Researcher: What are we starting from, and how does it sit?

Modeller: The target is a DUF6841 domain-containing protein from Flavobacteriaceae, possibly a single domain of it. The minibinder has 91 residues. All structures and outcomes here are computed rather than measured, with binding judged from the modelled interfaces.

Researcher: The target sequence is: MKKLILLLQFIIFLSCDSTSDLKVDNAIEQTFSNYVEYWSEGDFDKIVNEIYGVPFVLYAQEITMVMNTEKEVKDFLISAFETLDSNNYGYSIRNKWEHFKSDENLSIIEMNFTRYLKDSTIMGANQRSTSYILRKYNGNHKIIGMIPHTPISE

The starting binder is: ESLLEQLLSEEEYEELIEELKETYEEYKDELSDEELAEALTDVAASYIGDDAYVGELAFFFSKQVGDIKENGGAEDMEKVVKAAAEILDAM

The predicted pose of the binder on its target:
Amino acid sequence: MKKLILLLQFIIFLSCDSTSDLKVDNAIEQTFSNYVEYWSEGDFDKIVNEIYGVPFVLYAQEITMVMNTEKEVKDFLISAFETLDSNNYGYSIRNKWEHFKSDENLSIIEMNFTRYLKDSTIMGANQRSTSYILRKYNGNHKIIGMIPHTPISE
Amino acid sequence: ESLLEQLLSEEEYEELIEELKETYEEYKDELSDEELAEALTDVAASYIGDDAYVGELAFFFSKQVGDIKENGGAEDMEKVVKAAAEILDAM
Repeated sequence: MKKLILLLQFIIFLSCDSTSDLKVDNAIEQTFSNYVEYWSEGDFDKIVNEIYGVPFVLYAQEITMVMNTEKEVKDFLISAFETLDSNNYGYSIRNKWEHFKSDENLSIIEMNFTRYLKDSTIMGANQRSTSYILRKYNGNHKIIGMIPHTPISE
Repeated sequence: ESLLEQLLSEEEYEELIEELKETYEEYKDELSDEELAEALTDVAASYIGDDAYVGELAFFFSKQVGDIKENGGAEDMEKVVKAAAEILDAM
């Protein structure tokens, strides 16, 4: 009886969506690893095609900006990167990320990162934080919203 | 400290914002959205100079001027400038 109860508990545990939750978590982590890499390389075509989805929404403190097309997203990425690059931007390193929630099609993520100059010294603030909204499109998670904020306290 | 704060003193920043507001009020009824965004960008360039940050501001003005004309006003100039800095810091 105890062995059957343990086996039944194991079967119930395997029947939970723990495996699909782990797959979603791993897929989203890979998305952000690719995003940091593509951004650091200035590979805007990969970001537009693989990382960002449209409509894409920026949530600043006092305004919202919506980009309805991949062209608008690409133009935004180019202008932002050219500003950083002209100020000696080298690359970004992800310090940590937190997967707050995934539902069927929407996920909420926070990333903390540091920018480095081309000589590998820190560019500006020691830590930067952004929260993201992702939507699932045919098995792929794409970023559809970006929320800049101050770093979250420990 | 934001990149914009590194490019402009507090006084230069306040002067930039006031000139953006004045330019918006003077031309909002005379210029197309594209022309007004260009005029606002020219104001930014006059304070910031030859820096790619002007291109960042140009992008934000081009996206926001239409909504500002319809739903806002001159006071939104500072909100746009701050939003460009916030987003750049988050990229």

Where do they meet?

Modeller: The binder's fourth helix lies against the target helix bearing Phe76 and Thr83, and against Met65 on a strand. Its fifth helix passes the target's loop at Ala60 to Glu62 and ends near Arg115, Arg128 and Trp39.

Researcher: The first round changes the binder by D89T. Asp89, in the fifth helix, forms a salt bridge with target Arg128, and its backbone hydrogen-bonds to that arginine and Arg115.

Modeller: It is predicted to bind worse, so the start remains the reference, our best design so far. Threonine only grazes the target's Phe113 and both arginines. Losing the negative charge probably matters.

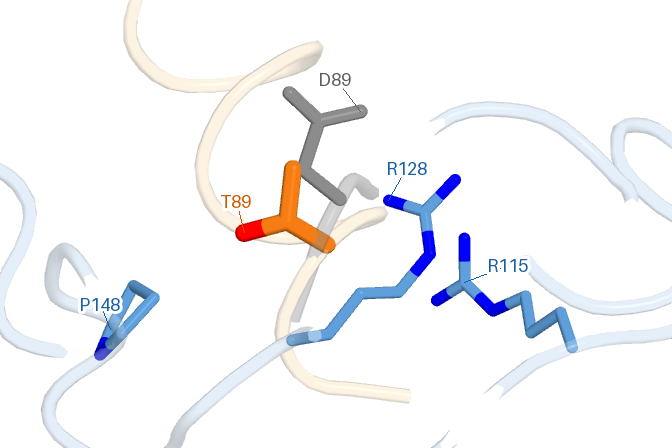
D89T near target Arg115, Arg128 and Pro148, with the old side chain gray, the new one orange and target residues blue. In every panel, a dashed line is a polar contact in that particular model; the text counts only contacts that most of the models share.

Researcher: What about E86P? Glu86, in the same helix, rests on target Ala60 and Gln61 and hydrogen-bonds to the Gln61 backbone.

Modeller: Predicted binding is far worse, and we keep the reference. No reliable pose emerges. Proline cannot supply that side-chain hydrogen bond and may distort the helix.

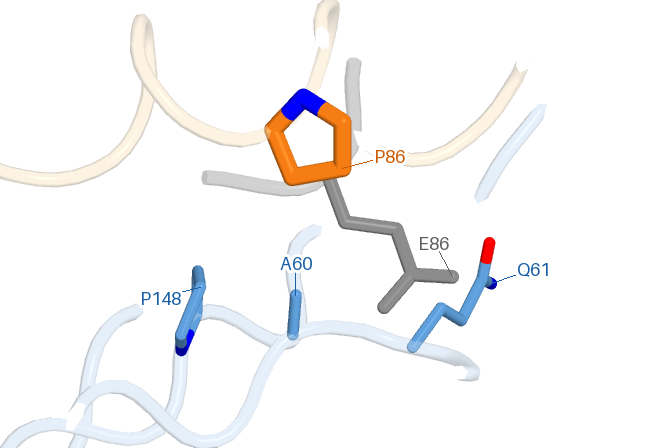
E86P beside target Ala60, Gln61 and Pro148.

Researcher: Next is D51Q, in a binder loop, where Asp51 just brushes target Ser86 and Asn87.

Modeller: It is predicted to bind about the same and is not kept. Glutamine finds no lasting partner, and binder Glu56 loses a hydrogen bond to target Ser79. Position 51 seems peripheral.

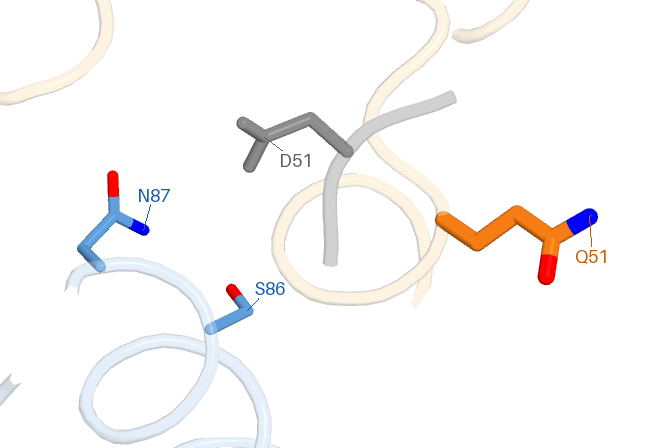
D51Q near target Ser86 and Asn87.

Researcher: And A83Y? Ala83, in the fifth helix, sits against target Ile63.

Modeller: The model has it binding far worse, so alanine stays. Tyrosine spreads over the target from Ala60 to Ile63 and hydrogen-bonds to Glu62. However, binder Glu86 loses target Gln61, and binder Ile87 leaves target Phe76. The bulky ring seems to displace useful neighbours.

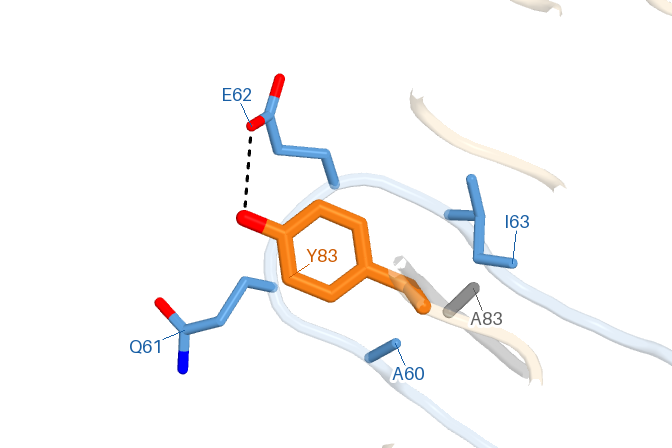
A83Y with target Ala60, Gln61, Glu62 and Ile63.

Researcher: E86I replaces the glutamate that touches target Ala60 and bonds to the Gln61 backbone.

Modeller: That is predicted to bind far worse and is dropped. Isoleucine contacts target Ala60, Gln61 and Pro148 but makes no hydrogen bond. Nonpolar contact apparently cannot replace it.

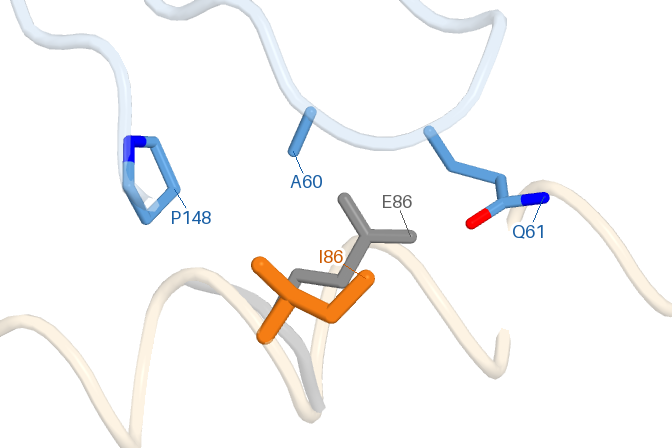
E86I among target Ala60, Gln61 and Pro148.

Researcher: In the fourth helix, Phe60 lies on target Met65 and Phe76. What does F60W do?

Modeller: It is predicted to bind better and becomes the reference. Tryptophan keeps Met65 and trades Phe76 for target Leu58, while binder Lys63 loses its hydrogen bond to the target's Val66 backbone. The larger ring plausibly fills this hydrophobic patch more fully.

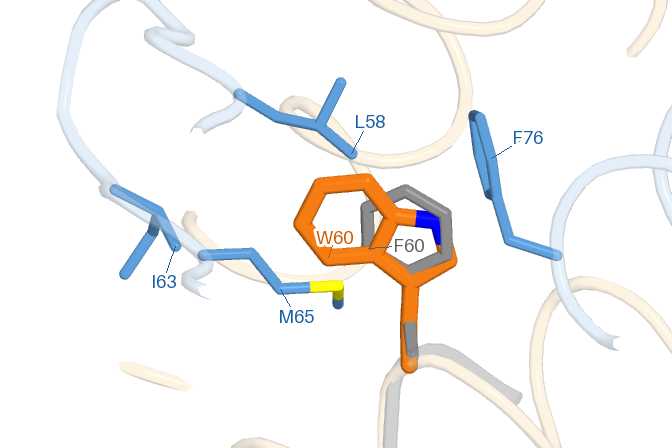
F60W with target Leu58, Ile63, Met65 and Phe76.

Researcher: Then K63M, a turn further along. Lys63 leans on target Met65 and forms a salt bridge with Glu72.

Modeller: Predicted binding is better, and the reference now carries both F60W and K63M. Methionine touches the same partners without the salt bridge, and binder Gln64 gains contact with target Met65. A long nonpolar chain may suit that methionine better than a charge that is costly to shield from water.

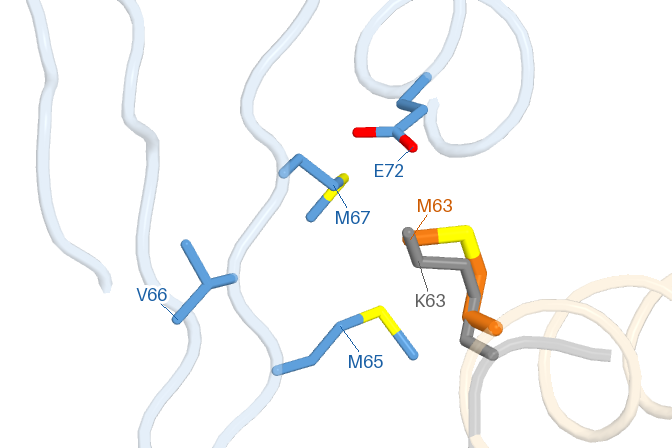
K63M with target Met65, Val66, Met67 and Glu72.

Researcher: How about D89E? Asp89 still has its backbone bonds to both target arginines and its salt bridge to Arg128.

Modeller: The predicted binding is essentially unchanged, so aspartate stays. Glutamate loses the Arg115 bond but keeps both kinds of link to Arg128. Charge seems to matter more than exact length.

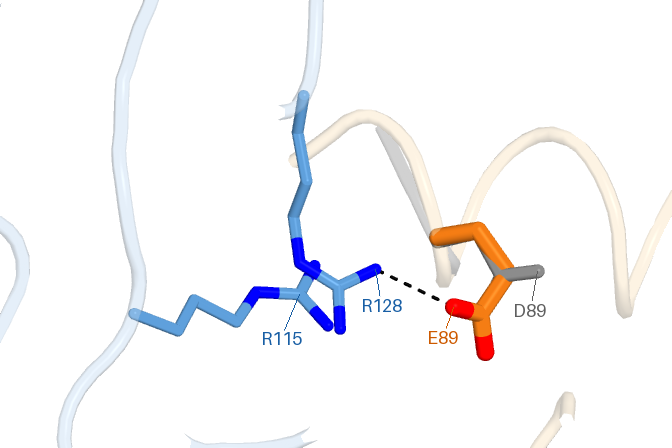
D89E beside target Arg115 and Arg128.

Researcher: E86I comes up again, on the current reference. Glu86 still touches target Ala60 and bonds to the Gln61 backbone.

Modeller: Again it is predicted to bind far worse and is discarded. Isoleucine touches target Ala60 and Pro148, losing Gln61 altogether. The gains in the fourth helix do not appear to make that hydrogen bond dispensable.

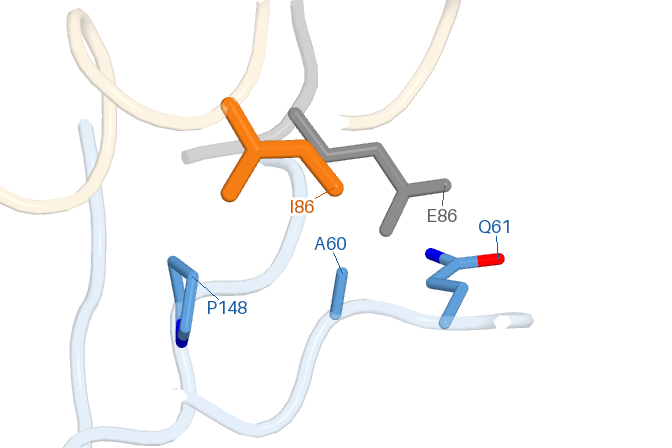
E86I near target Ala60, Gln61 and Pro148.

Researcher: What of F59W? Phe59, in the fourth helix, nestles against target Met65, Asp75 and Phe76.

Modeller: It is expected to bind worse, leaving the reference in place. Tryptophan keeps those partners and adds target Met67, so the contacts do not explain the decline. Its shape may simply fit less well.

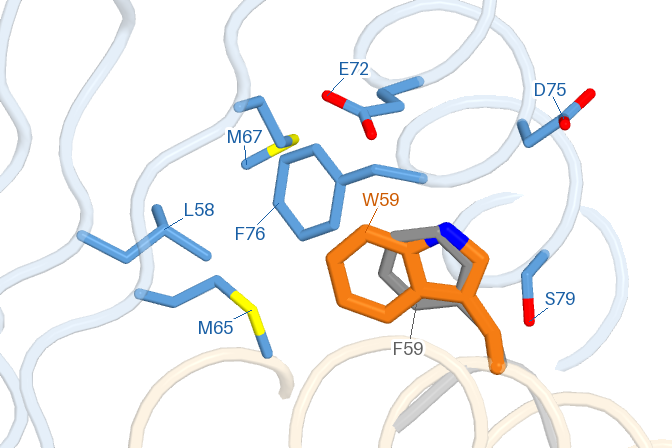
F59W with target Leu58, Met65, Met67, Glu72, Asp75, Phe76 and Ser79.

Researcher: M63N changes the methionine lying on target Met65 and Glu72.

Modeller: Binding is predicted to be far worse, so methionine remains. Asparagine keeps Met65 but loses Glu72, and binder Gln64 comes away from Met65. It probably lacks the reach and nonpolar surface that methionine, and partly lysine, provide.

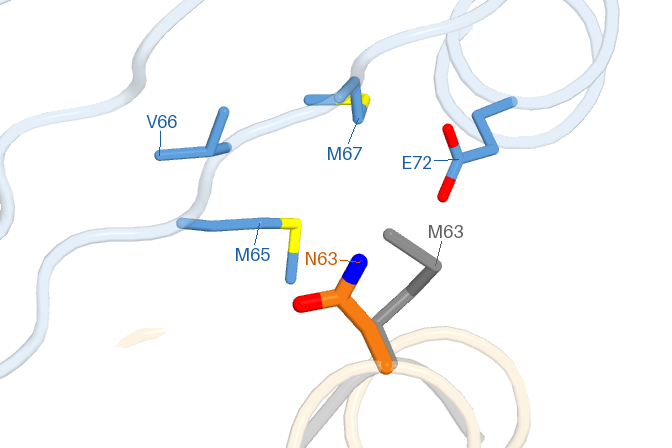
M63N with target Met65, Val66, Met67 and Glu72.

Researcher: Now D89F, at the aspartate that bonds to target Arg115 and pairs with Arg128.

Modeller: This one is predicted to bind far worse and is set aside. Phenylalanine retains the backbone bonds to both arginines and lies against Arg128, but the salt bridge is gone. Those backbone bonds seem insufficient without the charge.

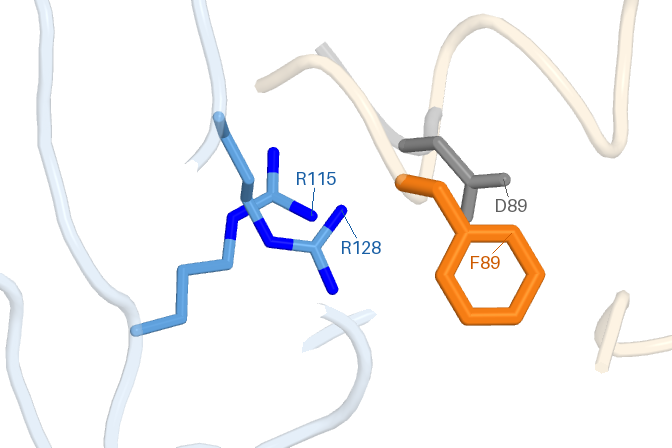
D89F beside target Arg115 and Arg128.

Researcher: And D89G, removing the side chain that pairs with target Arg128?

Modeller: Far worse binding is predicted, and the reference stands. Glycine holds no consistent target contact, and binder Leu88 loses target Leu84. Besides removing the charge, glycine may loosen the end of the helix.

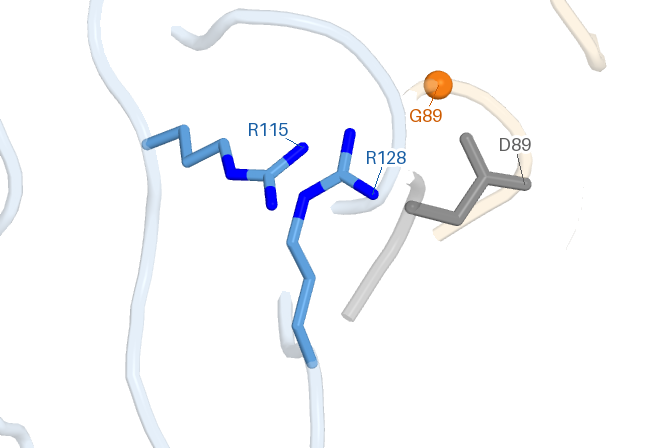
D89G near target Arg115 and Arg128.

Researcher: M91F alters the binder's C-terminal residue. Met91 tucks against target Phe76, Ala80 and Met146.

Modeller: It is predicted to bind worse and is not adopted. Phenylalanine keeps those partners, adds target Leu77 and bonds through its backbone to Arg115. The contacts offer no explanation, though a flexible chain might fit here more easily than a rigid ring.

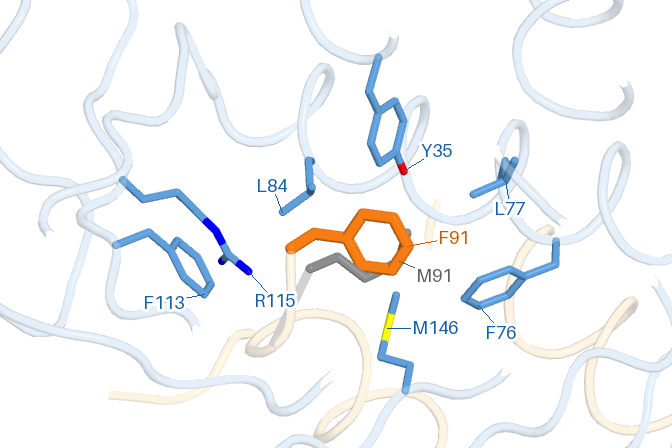
M91F with target Tyr35, Phe76, Leu77, Leu84, Phe113, Arg115 and Met146.

Researcher: What about E56F, in the fourth helix? Glu56 hydrogen-bonds to target Ser79 and the Ala80 backbone.

Modeller: The design is predicted to bind better, and the change joins the reference. Phenylalanine gives up those bonds and lies on target Phe76, Ser79 and Ala80. Binder Leu3 also picks up target Met123. This largely nonpolar helix face probably suits a ring better than a carboxylate.

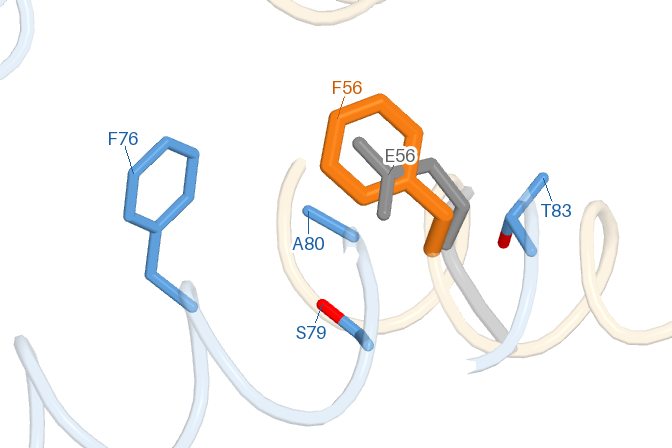
E56F with target Phe76, Ser79, Ala80 and Thr83.

Researcher: F59Q replaces the ring resting on target Met65, Asp75 and Phe76.

Modeller: Predicted binding is worse, so phenylalanine stays. Glutamine retains only Asp75, suggesting that the hydrophobic contacts matter. Given the tryptophan result, ring size seems to matter too.

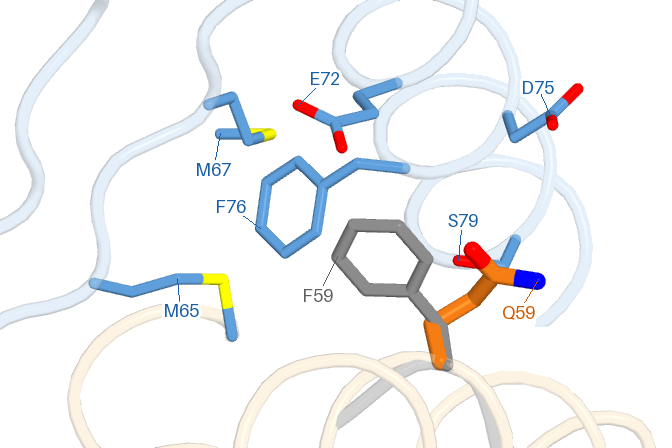
F59Q with target Met65, Met67, Glu72, Asp75, Phe76 and Ser79.

Researcher: Which design comes out best overall?

Modeller: The one carrying F60W, K63M and E56F. It is predicted to bind far better than the start, with a confidently modelled interface.

Its sequence is: ESLLEQLLSEEEYEELIEELKETYEEYKDELSDEELAEALTDVAASYIGDDAYVGFLAFWFSMQVGDIKENGGAEDMEKVVKAAAEILDAM

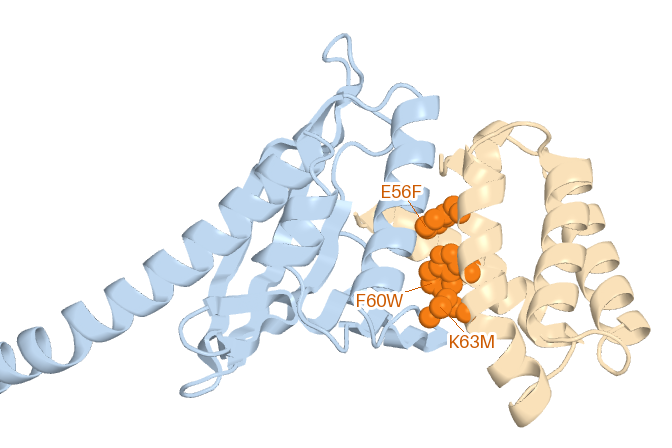
The final complex, with the target pale blue, the binder pale orange and side chains that differ from the start as orange spheres.

Researcher: So what does this target want from a binder?

Modeller: The predictions favor a hydrophobic fourth helix over the target's Leu58, Met65, Phe76 and Ala80: phenylalanine at binder positions 56 and 59, tryptophan at 60 and methionine at 63. In the fifth helix they favor small alanine at 83, glutamate at 86 for the target's Gln61 backbone, and either acidic residue at 89 for target Arg128. Flexible methionine is preferred to phenylalanine at 91. Binder Ile87 and Leu88 also make nonpolar contacts, but are untested.

The predictions argue against tyrosine's bulk at 83, proline or isoleucine at 86, an uncharged residue at 89, a short polar chain at 63, and a larger ring or a polar amide at 59. Extra contacts alone are a poor guide, since several changes add them and are still predicted to bind worse.